The binder covers a broad surface of an AraC family transcriptional regulator from Winogradskyella sp., possibly a single domain of that protein. The surface includes two exposed strand edges, hydrophobic patches on the neighbouring helices and a stretch rich in acidic side chains. The binder is a 71-residue miniprotein. All structures and binding effects here are computed, not measured, and may be mistaken.

Target sequence: MEKNQMHKHYAIQISIPIEGTLTLIANTEETTFKTAVFIKPNILHRLESKGNNLHIFFNPHSRIGFYINSLIRDKPYYFNDELITNLVRPAKDFINNVIDIASLAECIEKNFEESSSFKKFESNASERILSVLDYIYKNKHRWVQAEECANLIHLSKSRFLHFFNEETGSTFRRSQLWIRICESVMMLKEKGISETAHHYGFYDNAHYGRAFKENLGFTPKAFINSAVLYNISEN

Starting binder: MVKVTPQFLLNKNPNGSLEAKFYFIVDGDDDDIRDRYLRSFREESLRRYVRRYRGRSPYDFPLVMISLSLS

Here is the predicted structure of the unmutated complex.
Amino acid sequence: MEKNQMHKHYAIQISIPIEGTLTLIANTEETTFKTAVFIKPNILHRLESKGNNLHIFFNPHSRIGFYINSLIRDKPYYFNDELITNLVRPAKDFINNVIDIASLAECIEKNFEESSSFKKFESNASERILSVLDYIYKNKHRWVQAEECANLIHLSKSRFLHFFNEETGSTFRRSQLWIRICESVMMLKEKGISETAHHYGFYDNAHYGRAFKENLGFTPKAFINSAVLYNISEN
Amino acid sequence: MVKVTPQFLLNKNPNGSLEAKFYFIVDGDDDDIRDRYLRSFREESLRRYVRRYRGRSPYDFPLVMISLSLS
């Protein structure tokens, strides 16, 4: 199957078999499981199954993303059985049209936000990583240098890069690619590939296309041709 | 196999209002399946979901994608 190829992406992935089992192929290992697996950013992996499965992709820069990264620690992936009882039922309800996609998304997020361990993690969250993210997002019109962020939080460049990797689970360079790819999605539909790639500072359309597909799982052209837009204006 | 890939992108307008854009891709040729998933994108429910993120930083939107692999 074309979906059985090895891939990696910046988003944190949680994969759950709704029925039966999943098999993870990563780090030259093959593991079959009935629980949830948490997969760190940028881990090359492939999943195989014969039944229904739920796959959830979290932004590593979100509060929930930071929490999940802290649970995985120094491992490339981590198996967890507590999520099965909390998320499998909402997934089945969505498949059976009992709830809509917004309700499923809310269930997923509340599962983490309402836990005592998440609340404890939040109360101890580092302000330094948030300052760095604020700085990068305010300067998204250009590639931000690691030295700028290191100076912002009073670290050497080397210590900053290590700190950033520990906090986010990925490298400073991949984080900027991620931010630009996510920001570009809104412009891509309206302006097309060439103008969007130039606007977000990619070397050329090929560079943009590779980064887009790696991180979102489909090409910019496939997105433009196949995406259905839902515009929501909140009053 | 049907893949639904919602993307949640939020912009804060200068006047303080929020603008949310939701995108999804249905990977499949079955018109009945496509219609089923299009109906799952109820505007009122999506507005409720977006309200969860009032006052949050641009990077604090946790879900990038939900994908269901259906056999």

Each variant is compared with the template, the best design so far, which at first is the starting binder. Swaps are always in the binder.

## Position 53

What does Tyr53Arg do in the second helix? It is predicted to be neutral. The tyrosine hydrogen-bonds to target Glu109, while arginine forms salt bridges with both Glu106 and Glu109. The charge suits this acidic patch, but exposed salt bridges may gain little in competition with water. The template keeps tyrosine.

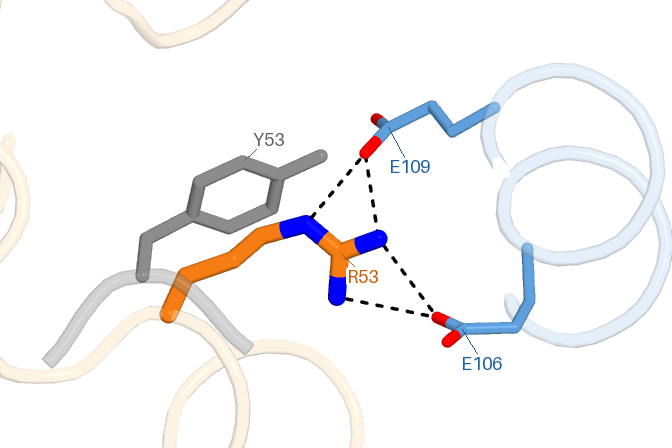
Tyr53Arg beside target Glu106 and Glu109, with the old side chain gray, the new one orange and target residues blue. In every panel, a dashed line is a polar contact in that particular model; the text follows the consensus of the predictions, so the two can differ.

## Positions 27 and 67

How do Asp27Ser and Ser67Asn fare together? The modelled interaction is about as strong as before. Loop position 27 has no lasting target contact with either residue. In the third strand, Asn67 keeps the backbone pairing with target His55 and also rests against that residue. Neither swap is kept.

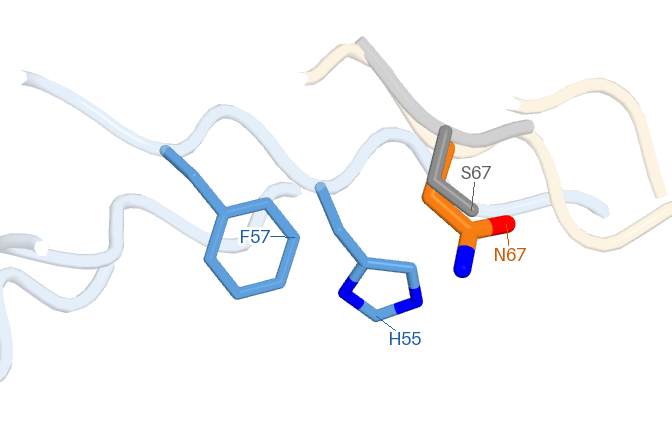
Ser67Asn near target His55 and Phe57.

## Positions 45 and 68

What follows from Ser45Asp with Leu68Ile? The pair is predicted to be neutral. Asp45 replaces a hydrogen bond to target Asp100 with a like-charge neighbour, though binder Arg48 gains a salt bridge to Asp100 that may compensate. Ile68 stays against target Phe94 and Ile95 but loses Leu54. The template is unchanged.

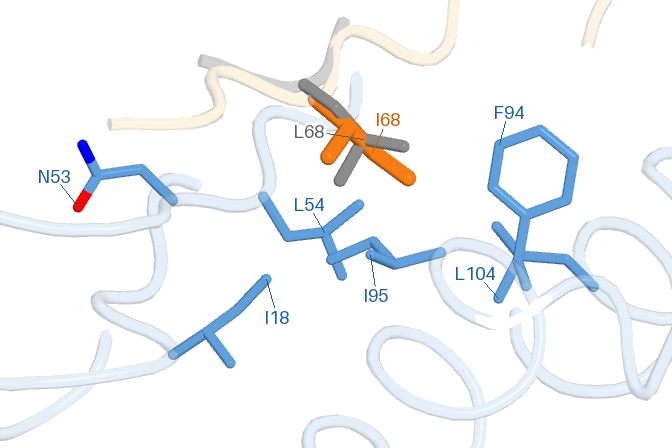
Leu68Ile among target residues including Leu54, Phe94 and Ile95.

## Position 68

And Leu68Ile alone? Predicted binding is again unchanged. This time isoleucine reaches target Leu54, Phe94 and Ile95, just as leucine does, so this hydrophobic patch seems to accept either shape. Leucine stays.

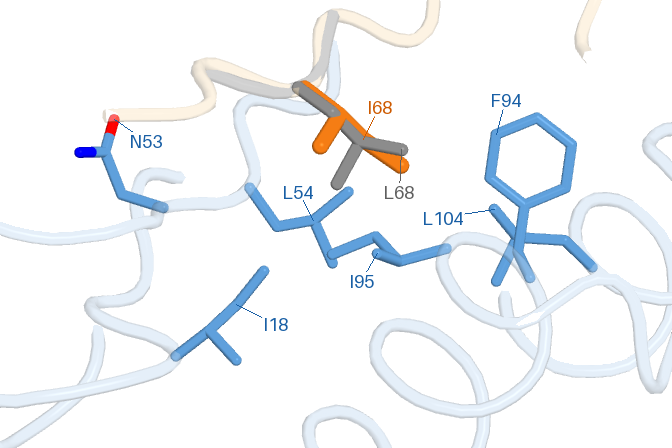
Leu68Ile alone, beside target Leu54, Phe94 and Ile95.

## Positions 19 and 22

What happens with Glu19Phe and Phe22Gln in the second strand? The variant is predicted to bind about equally well. Glu19 only grazes target Ile232, whereas Phe19 lies against Met186 and Asn231. Gln22 loses the phenylalanine's contact with target Ile232, and its backbone pairs with Val228 instead of Tyr230, suggesting that the strand has slid. Neither swap is adopted.

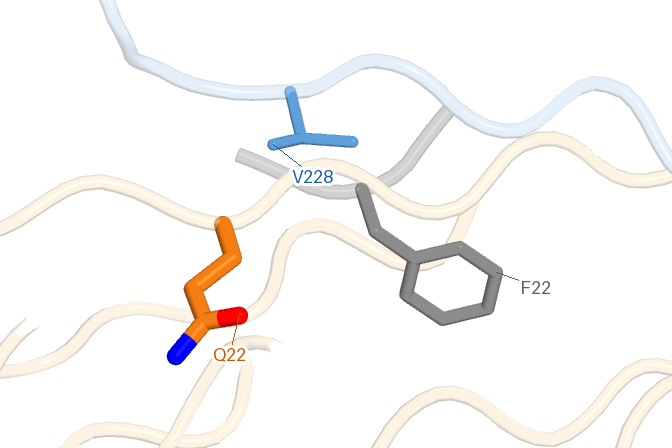
Phe22Gln near target Val228, with the old binder laid onto the new pose.

## Positions 41 and 66

What is the effect of Phe41Leu with Ile66Ala? It is predicted to be neutral. Leu41, in a loop, still touches target Tyr230 but loses Ile101 and a backbone hydrogen bond. Ala66 gives up the isoleucine's contacts with target Ile101, Ala105 and Ile108. New hydrogen bonds from binder Arg42 and Ser45 may offset the lost packing. The template stands.

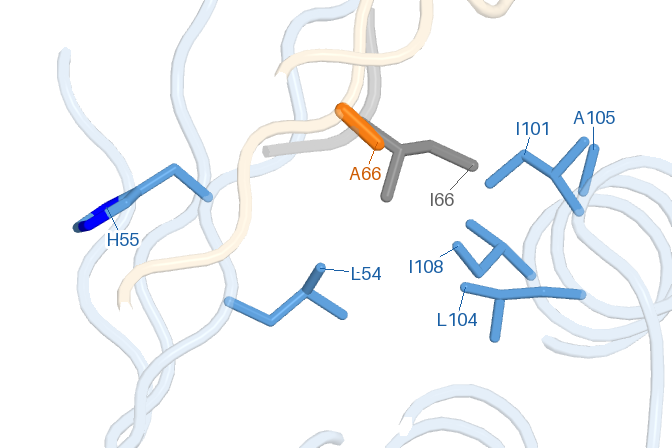
Ile66Ala near target His55, Ile101, Ala105 and Ile108.

## Position 41

How does Phe41Tyr compare? The modelled interaction gets neither stronger nor weaker. The more polar ring lies against target Leu229 and Tyr230 instead of Ile101 and Tyr230. Binder Pro6 and Phe8 gain contacts with target Ile101 and Ala105, while the second strand loses some of its hold. Phenylalanine is retained.

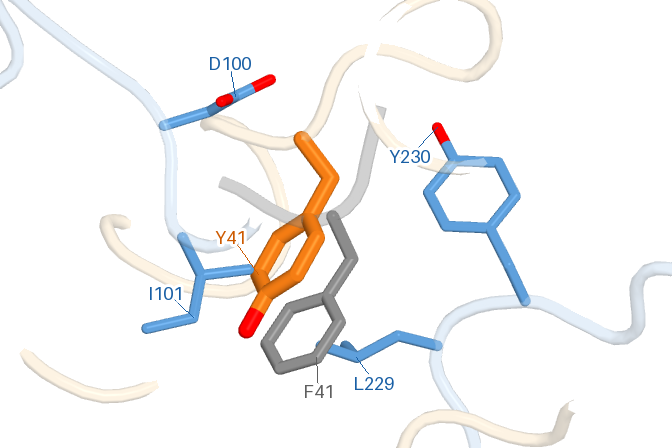
Phe41Tyr near target Ile101, Leu229 and Tyr230.

## Position 9

What does Leu9Val do in the first strand? It is predicted to be neutral. Leucine reaches target Met186, while the shorter valine has no consistent partner, so that contact appears dispensable. The swap is not kept.

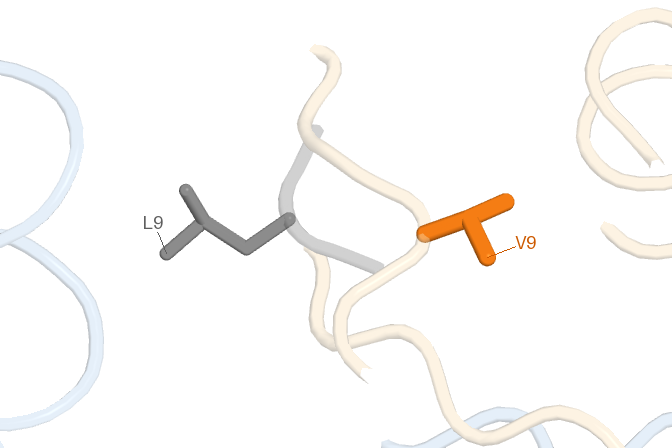
Leu9Val with the old binder laid onto the new pose and no target residue close enough to draw.

## Position 37

How does Tyr37Leu fare in the first helix? Predicted binding holds steady. Both side chains lie against target Phe94, which suggests that this contact does not need a ring. Tyrosine stays in the template.

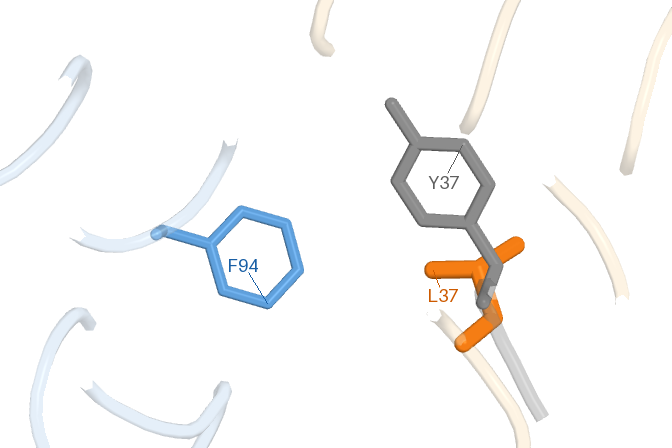
Tyr37Leu beside target Phe94.

## Position 24

What comes of Phe24Leu in the second strand? The variant is predicted to bind far better. Phe24 pairs with the backbone of target Val228 and presses against Val228 and Tyr230, whereas leucine only brushes Ser226, Ala227 and Val228. Elsewhere, binder Pro6 and Phe8 settle against target Ile101, with Phe8 also reaching Ala105.

The smaller side chain may let the binder seat more comfortably. However, Phe41Tyr brings similar first-strand contacts without a predicted gain, so contacts alone do not explain the effect. This variant becomes the template.

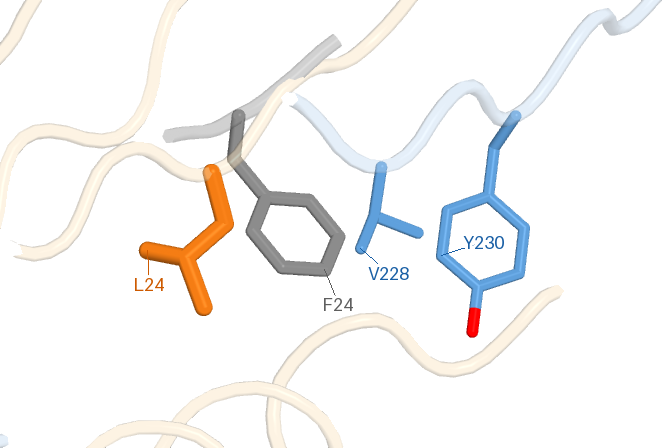
Phe24Leu beside target Val228 and Tyr230.

## Positions 7 and 67

What about Gln7Leu with Ser67Arg? Together they are predicted to be beneficial. Gln7, in the first strand, rests against target Phe218, while leucine only skims Val185, Phe218 and Phe223. Arg67 keeps serine's contacts with target His55 and is long enough to hydrogen-bond to the backbone of Leu216. That bond could help, as could a nonpolar residue near the aromatic patch, but the effects cannot be separated. Both swaps join the template.

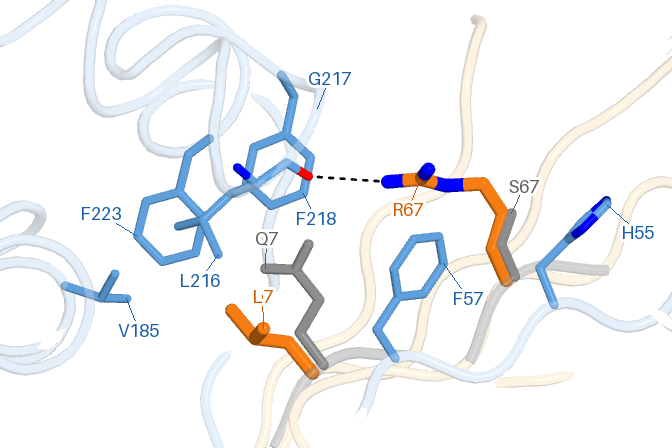
Ser67Arg and Gln7Leu near target His55, Leu216, Phe218 and Phe223.

## Positions 8 and 60

What follows from Phe8Leu with Asp60Glu? The modelled interaction gets weaker. Leu8 keeps target Ile101 but trades Ala105 for Ala102. In the loop before the third strand, Asp60 lies against target Arg63 and hydrogen-bonds to its backbone, while the longer glutamate makes only glancing contact. Binder Arg56 also loses its salt bridge to target Glu113 and comes close to the like charge of Arg63. A disturbed loop is a plausible cause, but either swap could be responsible. Both are dropped.

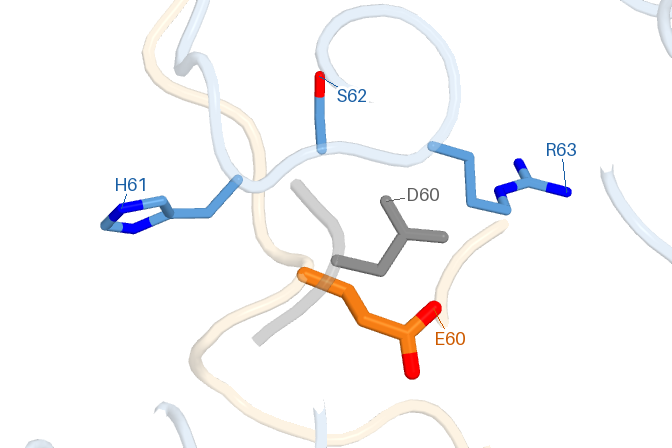
Asp60Glu beside target His61, Ser62 and Arg63.

## Positions 25 and 45

How do Ile25Val and Ser45Gly fare? They are predicted to be neutral. At the end of the second strand, the smaller valine keeps target Phe218 but loses Phe223 and Ala227. Glycine has no hydroxyl to bond with target Asp100. The lost contacts appear to matter little, and the template stays as it is.

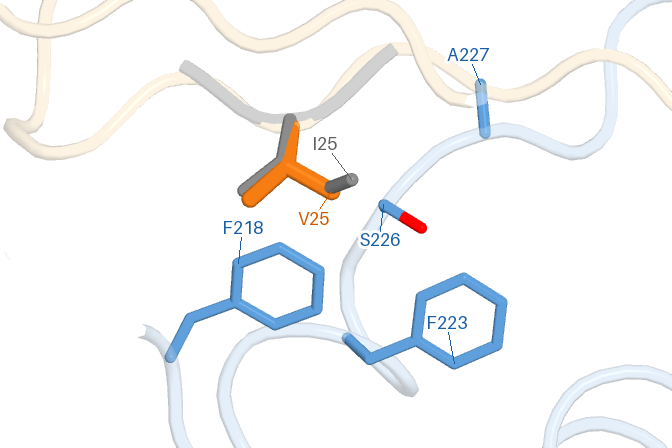
Ile25Val near target Phe218, Phe223 and Ala227.

## Position 6

What does Pro6Ser do? The variant is predicted to bind much as the template does. Serine touches target Ile101 just as proline does, so the rigid ring seems unnecessary here. Proline remains.

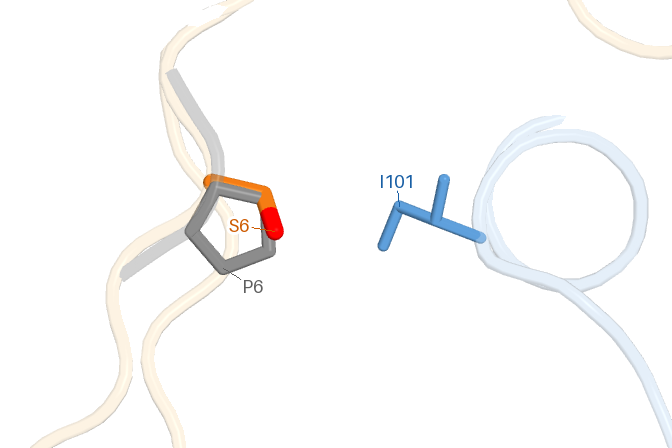
Pro6Ser beside target Ile101.

## Position 23

What is the effect of Tyr23Ile in the second strand? The modelled interaction is essentially unchanged. Tyrosine spans target Val185, Phe223, Ala227 and Leu229, while isoleucine reaches only Phe223 and Ala227. Partial hydrophobic cover apparently suffices. The swap is not carried forward.

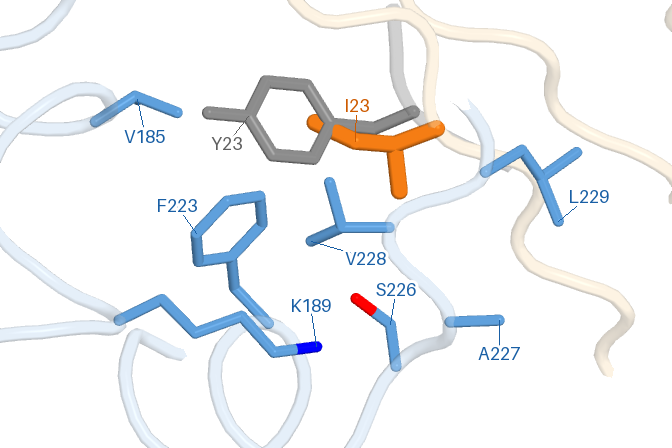
Tyr23Ile near target Val185, Phe223, Ala227 and Leu229.

## Positions 3 and 67

What happens with Lys3Tyr and Arg67Asn? The combination is predicted to be neutral. Lys3 has no stable partner, and tyrosine only grazes target Met1. Asn67 keeps the contacts with target His55 but loses the hydrogen bond to Leu216. Unless Tyr3 compensates, that bond is not essential, which cautions against crediting arginine for the earlier gain. The template keeps Lys3 and Arg67.

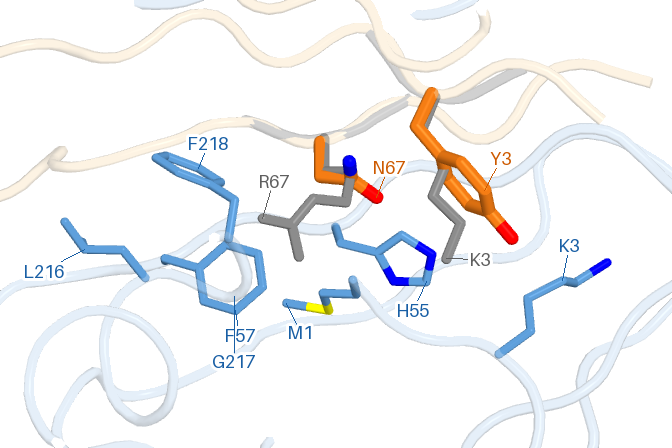
Arg67Asn and Lys3Tyr with target Met1, His55 and Leu216.

## Position 25

How does Ile25Phe compare? Predicted binding stays level. The ring keeps target Phe218 and Phe223 and exchanges Ala227 for Ala222 and Ser226. With valine also tolerated, this patch seems to accept a range of hydrophobic sizes. Isoleucine stays.

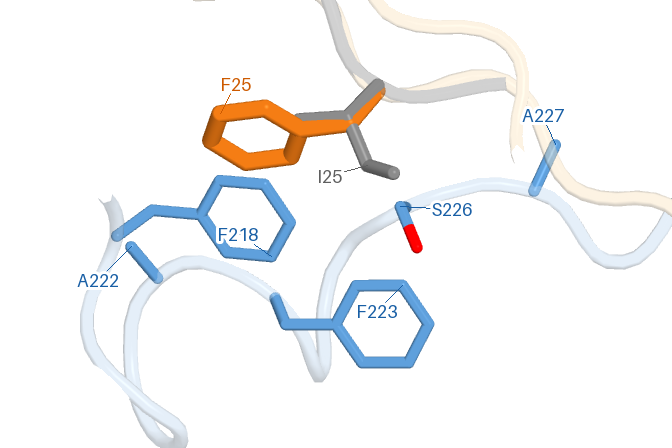
Ile25Phe near target Phe218, Ala222, Phe223 and Ser226.

## Position 49

What does Tyr49Phe do in the second helix? It is predicted to be neutral. Removing the hydroxyl removes a hydrogen bond to target Glu109, but the ring still lies against Ala105 and Glu109 and now touches Glu106. Its packing may matter more than that bond. The template is unchanged.

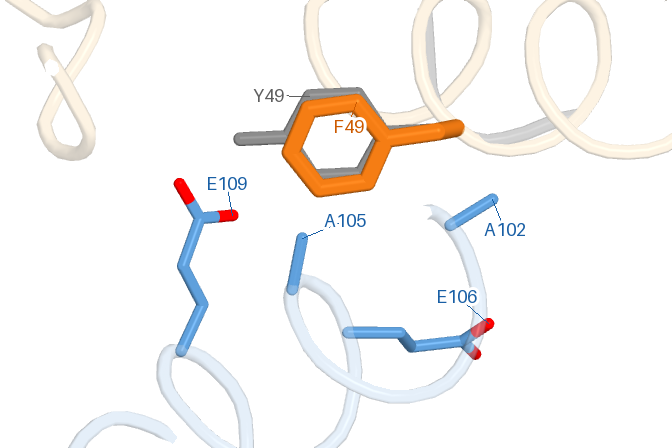
Tyr49Phe beside target Ala105, Glu106 and Glu109.

## The resulting design

The best design overall carries Gln7Leu, Phe24Leu and Ser67Arg. It is predicted to bind far better than the starting binder, and its interface is modelled with confidence.

Final binder: MVKVTPLFLLNKNPNGSLEAKFYLIVDGDDDDIRDRYLRSFREESLRRYVRRYRGRSPYDFPLVMIRLSLS

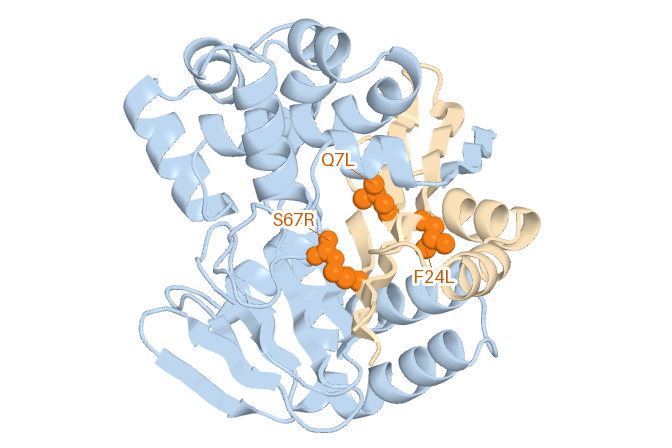
The whole final complex, with the target pale blue, the binder pale orange and the changed side chains as orange spheres.

## What this target wants

The predictions favor a binder that pairs with both exposed strand edges. Binder residues 18, 20, 22 and 24 bond to the backbone of target Glu234, Ile232, Tyr230 and Val228, while binder residues 64 to 69 run along target Phe57, His55 and Asn53. The clearest side-chain preference is leucine over phenylalanine at binder position 24, where the final model retains the backbone pairing. Leu7 and Arg67 are favored as a pair, though asparagine also appears acceptable at 67.

Hydrophobic binder side chains cover the patches around these strands. Positions 23 and 25 meet target Phe223 and its neighbours, 37 and 68 meet Phe94 and Ile95, and 8 and 41 meet Ile101. Most tolerate some change of size or shape in the predictions. Binder arginines 47, 48, 51, 52, 54 and 56 complement target Glu106, Glu109, Glu113 and Glu234, although another arginine at 53 brings no predicted gain.

The predictions argue against the bulky phenylalanine at binder position 24 and against combining Phe8Leu with Asp60Glu. They favor keeping Phe8 against target Ile101 and Ala105, and the short Asp60 bonded to the backbone of target Arg63.